User: The target is a bacterial DUF480 domain-containing protein, possibly just one domain of it, and the binder is a nanobody.

Target: KFAHRFCNTEFGNLQLTEQQRAIICLMLLRGPQTPGELRTRSNRLAEFNNVTEVESALNALISAEHVIKHPREPGKRESRYSHLFADPQSAI

Starting nanobody: QVQLVESGGGLVQAGGSLRLSCAASGRDFSLILMGWFRQAPGKERDIVAAIWWDGGPPYYADSVKGRFTISRDNAKNTVYLQMNSLKPEDTAVYYCNALYGDYDTGRLYYSWGQGTQVTVSS

Predicted starting complex, target first:
Amino acid sequence: KFAHRFCNTEFGNLQLTEQQRAIICLMLLRGPQTPGELRTRSNRLAEFNNVTEVESALNALISAEHVIKHPREPGKRESRYSHLFADPQSAI
Amino acid sequence: QVQLVESGGGLVQAGGSLRLSCAASGRDFSLILMGWFRQAPGKERDIVAAIWWDGGPPYYADSVKGRFTISRDNAKNTVYLQMNSLKPEDTAVYYCNALYGDYDTGRLYYSWGQGTQVTVSS
């Protein structure tokens, strides 16, 4: 049985940087987004010097299996990313 | 599973105030992030505010910044939204949501409450 009460260690490597927390917050609140949208919308949550820093934070979240990258849609410049957290109403 | 119960909605005149509460309850869980969304008639659900359970600066939508304040009471697993200087355009159903960890399954979940109506009259 799961004996730990909370925190990043108990839920895998959910030790999140300030940049990663901003991304998770925005995805939970606004759904799937591009790196450009995340950078623009993160102004008050975290600082990203360029889109590459957003992509680095997304890659870390992908490696931790919290985020997935969707295929780029035709006519779009960037791919969308979304979170992988379960919905207890529809998840098994 | 965690249940989220919103309260504090109602009818108020423009310029007035309301305070919303959302209590999370369940077995063997930890809150990570809680927030408020709203859905006005004919519109999609949109963000209002969010707060991380371990601290850090809250997030606010531009349309409510300076008027609304989100806060938390960790001992009660409850988030609050203080809404001041209300305008008719704030009329919506307000939904609480939460990201939480479930110690029985070891998984992270993102869940919604049932909503509470806020109506701001002219």

Where does it sit?

Advisor: It covers a helical face carrying target Arg21, Ile24, Cys25, Leu28 and Leu29, plus the loop around Phe85 and Ala86. Numbering runs sequentially along each chain, without an antibody scheme. Every structure and outcome here is a computed prediction, with no measurement behind it.

User: What does mutating binder leucine 108 to tyrosine do?

Advisor: It is predicted to be neutral. This CDR3 position keeps its packing on target Phe11 and Phe85 and its backbone hydrogen bond with Ala86. The ring also reaches Leu14 and His66, to no evident advantage.

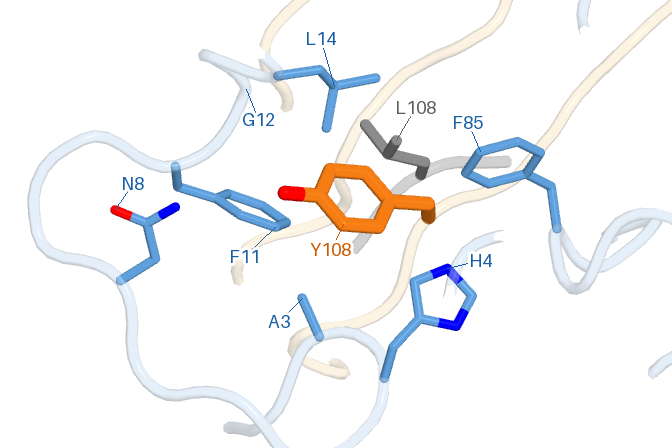
Leucine 108 to tyrosine near target Phe11, Leu14 and Phe85, with the old side chain gray, the new orange and target residues blue. Only one of the repeated predictions is pictured each time, with dashes for its possible hydrogen bonds; the text goes by what most predictions agree on, which may be fewer bonds.

User: And serine 30 to asparagine, leucine 99 to lysine and serine 111 to arginine together?

Advisor: That variant is less likely to bind, by the model, and has no reliable placement. Both serines only graze the target, while CDR3's Leu99 rests on target Phe85. A charge against that ring may be costly, but no mutation is isolated.

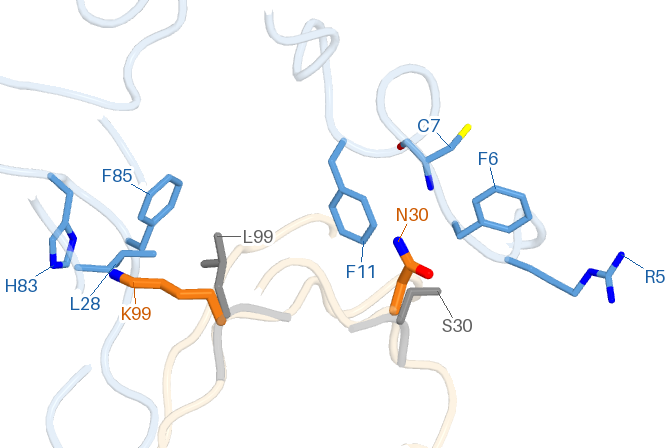
Leucine 99 to lysine and serine 30 to asparagine, overlaid on the parent pose near target Phe6 and Phe85.

User: Tyrosine 109 to histidine?

Advisor: The prediction is neutral. Either ring lies against target Ala86 and Pro88, so the smaller one seems sufficient.

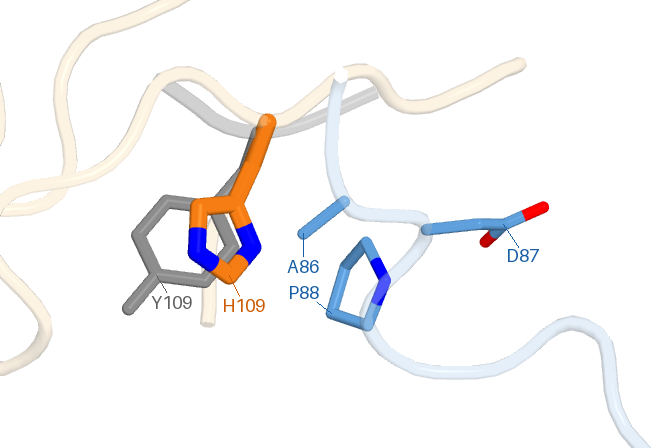
Tyrosine 109 to histidine beside target Ala86 and Pro88.

User: Serine 111 to alanine?

Advisor: This is predicted to be neutral. A faint CDR3 contact with target Pro88 disappears, suggesting the hydroxyl contributes little.

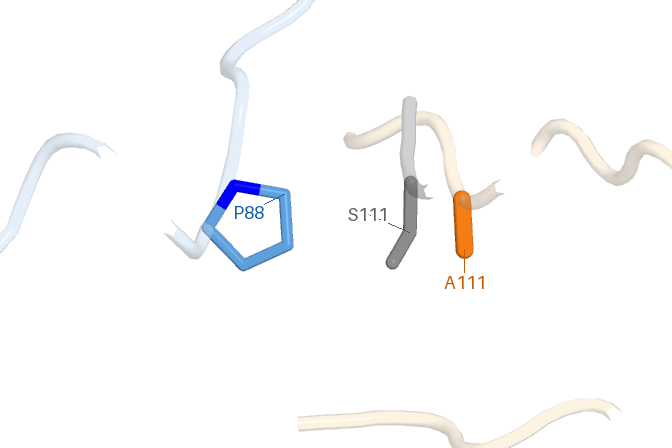
Serine 111 to alanine near target Pro88.

User: Serine 111 to asparagine?

Advisor: Again neutral, by the model, although the longer side chain rests more fully on target Pro88.

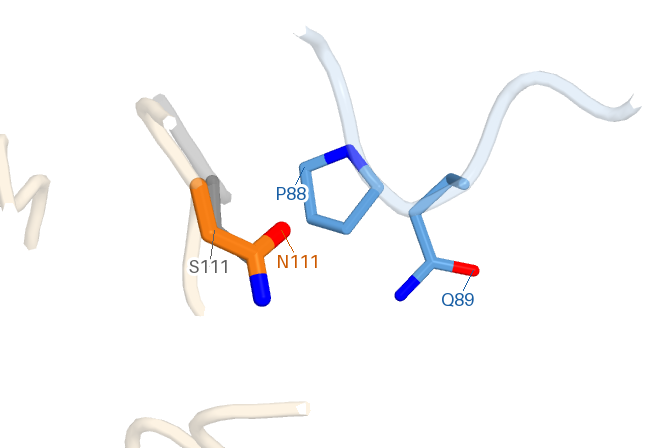
Serine 111 to asparagine near target Pro88 and Gln89.

User: Serine 111 to threonine?

Advisor: It too is predicted to be neutral. Threonine meets target Pro88, and binder Asp62 gains a salt bridge to target Arg44. Position 111 appears indifferent among these small residues.

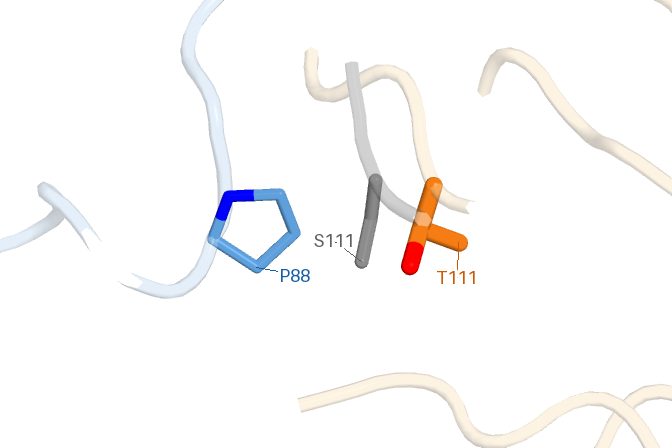
Serine 111 to threonine near target Pro88.

User: What about tyrosine 110 to asparagine?

Advisor: The model finds it neutral. This CDR3 position loses target His83 and Phe85 but keeps Leu28 and the backbone hydrogen bond with Ala86. Binder Arg45 gains a backbone hydrogen bond to target Arg30, which may compensate.

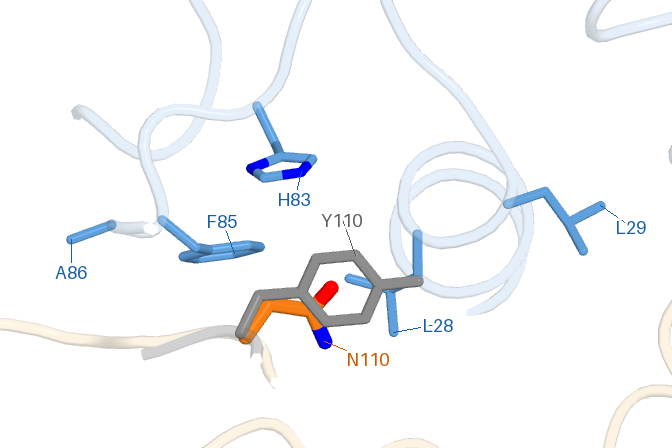
Tyrosine 110 to asparagine among target Leu28, His83, Phe85 and Ala86.

User: Tryptophan 52 to tyrosine?

Advisor: This is predicted to be deleterious, with no dependable binding position. The CDR2 tryptophan covers target Leu16, Arg21 and Ile24, a patch that a smaller, more polar ring probably fills less well.

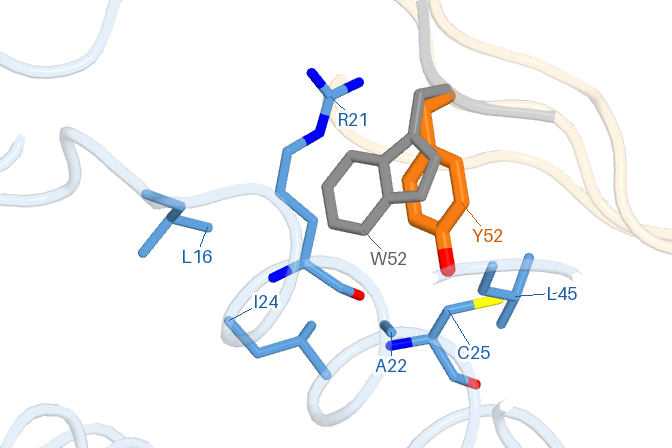
Tryptophan 52 to tyrosine, overlaid on the parent pose near target Leu16, Arg21 and Ile24.

User: Aspartate 54 to proline, tyrosine 59 to methionine and glycine 101 to histidine?

Advisor: Together they are predicted to be strongly beneficial, and this becomes the parent sequence. In CDR2, Pro54 gives up a salt bridge with target Arg21 and just brushes Gly12, while Met59 keeps target Leu45 and adds Arg21 and Ala22. In CDR3, His101 meets target Cys7 and Asn8, where glycine only skimmed Phe11.

In the framework, binder Ile47 settles on target Cys25, and binder Arg45 gains the backbone hydrogen bond to Arg30. Flexible methionine may let the nanobody sit closer to the helix, but the credit belongs to the set.

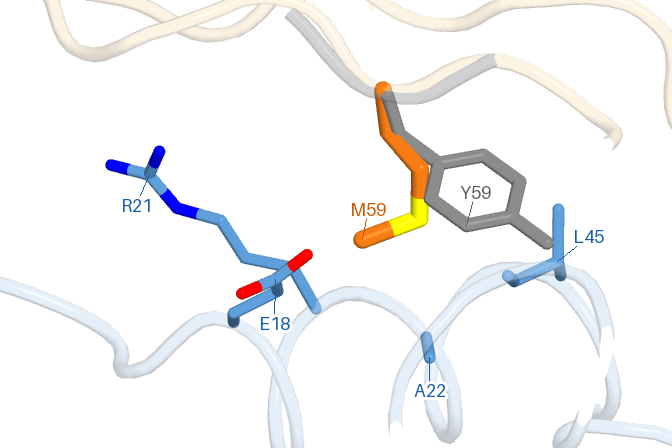
Tyrosine 59 to methionine near target Arg21, Ala22 and Leu45, with the old binder overlaid on the new pose.

User: Histidine 101 to methionine?

Advisor: The predicted effect is neutral. Packing on target Cys7 and Asn8 gives way to a light touch on Phe6, so those histidine contacts look dispensable.

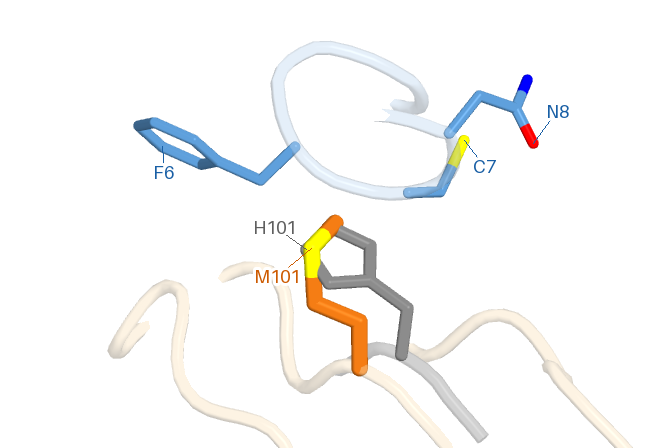
Histidine 101 to methionine near target Phe6, Cys7 and Asn8.

User: Proline 54 to serine, leucine 99 to arginine and tyrosine 110 to aspartate?

Advisor: The variant is far less likely to bind, by the model, and cannot be placed reliably. Pro54 has little contact to lose, but Leu99 covers target Phe11 and Phe85, and Tyr110 spans Leu28, His83 and Phe85 through Asp87. Charges plausibly suit this largely nonpolar surface poorly, though the blame cannot be divided.

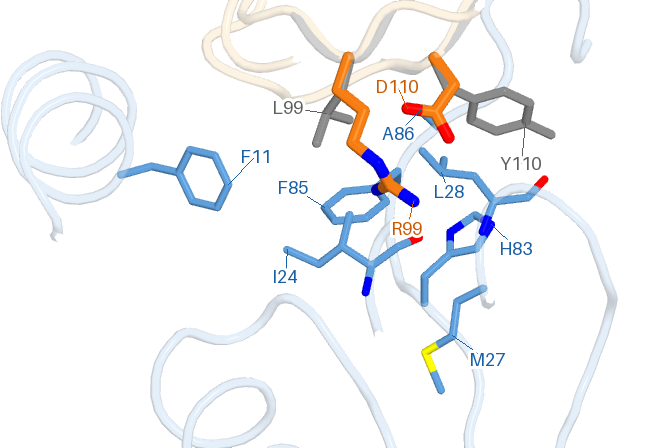
Tyrosine 110 to aspartate and leucine 99 to arginine, overlaid on the parent pose near target Leu28, His83 and Phe85.

User: Glycine 56 to alanine, methionine 59 to tyrosine and histidine 101 to arginine?

Advisor: This trial is predicted to be deleterious. CDR2's Ala56 grazes target Arg21 as glycine does, and Arg101 finds no stable partner. Tyr59 keeps target Leu45 but loses Arg21 and Ala22, and binder Arg45 loses its bond to Arg30. That fits a preference for methionine at 59 without proving it.

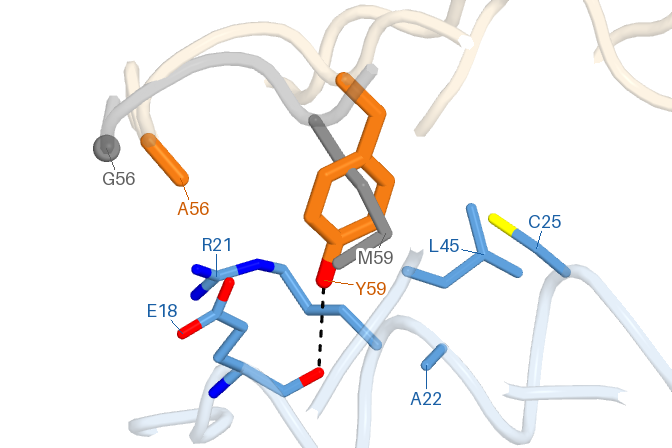
Methionine 59 to tyrosine and glycine 56 to alanine near target Arg21, Ala22 and Leu45.

User: Tyrosine 110 to methionine?

Advisor: It is predicted to be strongly deleterious. Packing on target Ala86 and Asp87 goes, though Leu28, His83, Phe85 and the backbone bond remain, and binder Asp46 gains a salt bridge to target Arg44. The contacts hardly explain so large a drop. Since asparagine is tolerated in the starting sequence, reliance on tyrosine may be specific to this parent.

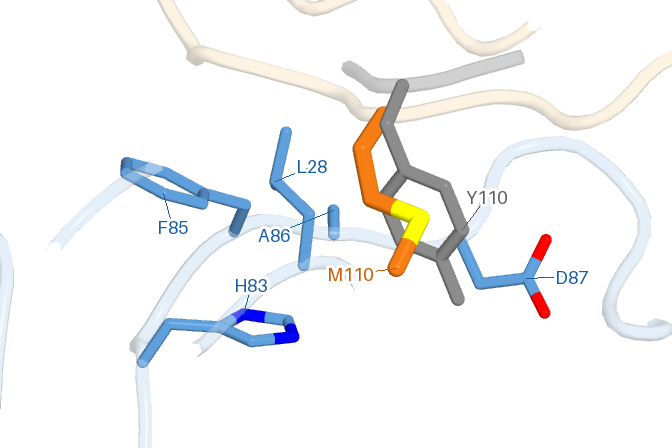
Tyrosine 110 to methionine among target Leu28, His83, Phe85, Ala86 and Asp87.

User: Isoleucine 32 to methionine?

Advisor: This mutation is predicted to be beneficial and joins the parent sequence. The CDR1 side chain leaves target Phe11 and lightly touches Leu14, Leu16, Ile24 and His66. An unbranched chain may reach this mostly hydrophobic patch more easily, though such faint contacts are thin evidence.

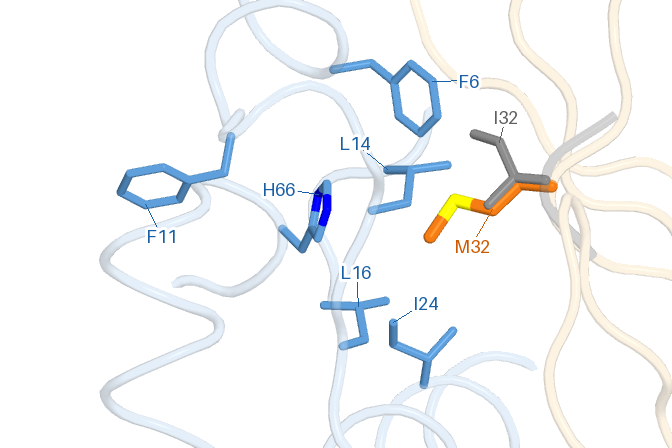
Isoleucine 32 to methionine near target Phe11, Leu14, Leu16, Ile24 and His66.

User: Leucine 33 to methionine, glycine 56 to alanine and tyrosine 100 to tryptophan?

Advisor: The combination is predicted to be neutral, so it is not kept. CDR1's Met33 skims target Cys25 and Leu28 but loses Ile24, Ala56 still grazes Arg21, and CDR3's Trp100 presses more fully on Pro88. The nanobody shifts, bringing its Trp53, Met59 and Trp112 onto target Asn13, Glu18 and Leu29 respectively, without net gain.

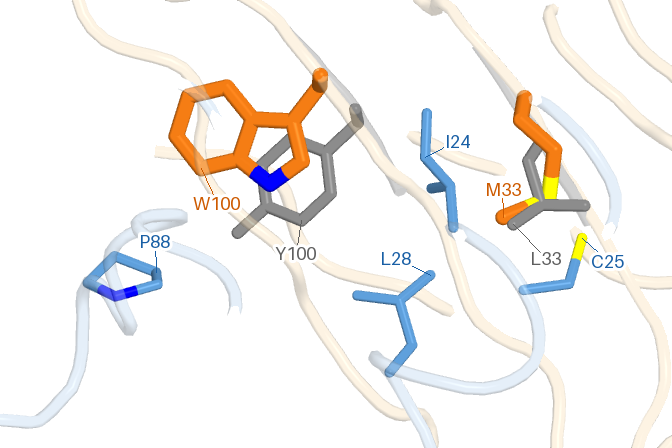
Leucine 33 to methionine and tyrosine 100 to tryptophan near target Cys25, Leu28 and Pro88.

User: And tyrosine 100 to tryptophan alone?

Advisor: That variant is less likely to bind, by the model. Tryptophan again rests on target Pro88, but binder Met59 loses target Leu45. The bulkier ring may disturb the overall fit, a cost the accompanying mutations apparently offset in the previous trial.

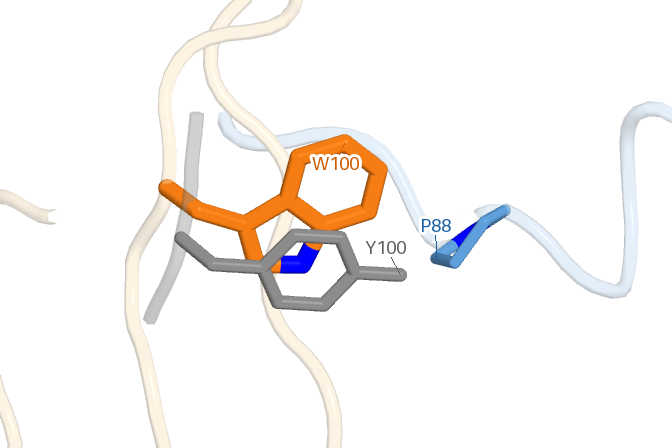
Tyrosine 100 to tryptophan beside target Pro88.

User: Leucine 33 to tyrosine, tryptophan 52 to isoleucine and histidine 101 to isoleucine?

Advisor: These are predicted to be strongly deleterious, leaving no trustworthy placement. In this parent, Leu33 brushes target Ile24, Cys25 and Leu28, Trp52 covers Arg21, Ile24 and Cys25, and His101 has no lasting contact. Losing tryptophan is a likely cause, given the result with tyrosine there, but Tyr33 could also crowd the helix.

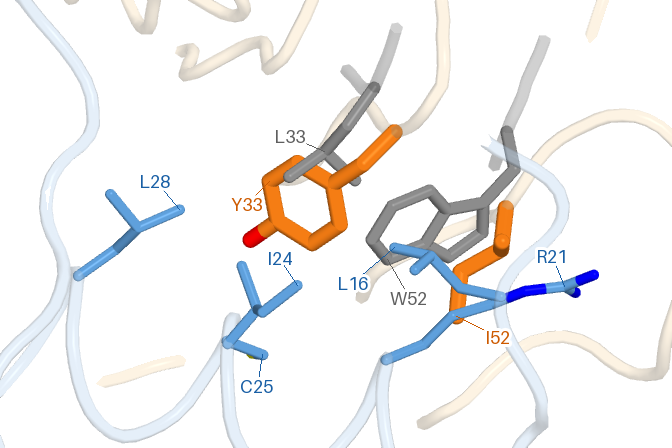
Tryptophan 52 to isoleucine and leucine 33 to tyrosine, overlaid on the parent pose near target Arg21, Ile24, Cys25 and Leu28.

User: Which design comes out best overall?

Advisor: The one carrying isoleucine 32 to methionine, aspartate 54 to proline, tyrosine 59 to methionine and glycine 101 to histidine. It is far more likely to bind than the start, by the model, with moderate confidence in the interface.

Final nanobody: QVQLVESGGGLVQAGGSLRLSCAASGRDFSLMLMGWFRQAPGKERDIVAAIWWPGGPPMYADSVKGRFTISRDNAKNTVYLQMNSLKPEDTAVYYCNALYHDYDTGRLYYSWGQGTQVTVSS

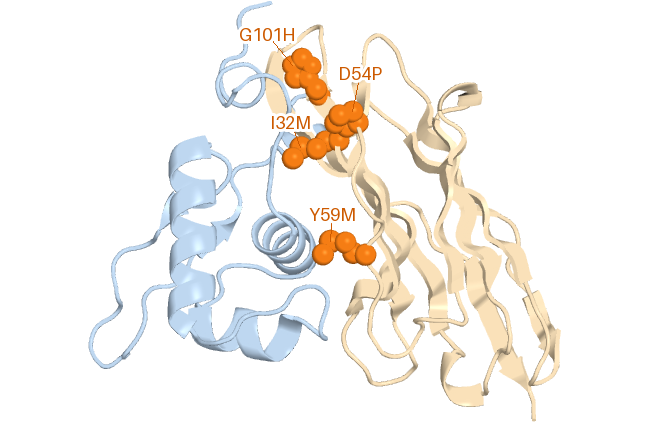
The whole final complex, with the target pale blue, the binder pale orange and side chains differing from the start as orange spheres.

User: What does this target want from a binder?

Advisor: The predictions favor nonpolar coverage of the helix: binder Trp52 over target Arg21, Ile24 and Cys25, probably Met59 against Arg21, Ala22 and Leu45, and flexible Met32 nearby. Framework Phe37, Arg45 and Ile47 extend that coverage across target Cys25 and Leu29, and binder Glu44 pairs with target Arg30.

In CDR3, they favor Leu99 on target Phe85, backbone hydrogen bonds from positions 108 and 110 to Ala86, and tyrosine at 110 in the improved design. Positions 101, 108, 109 and 111 tolerate some variation. They argue against shrinking Trp52, methionine at 110, tryptophan at 100 on its own and, more tentatively, charges beside target Phe85.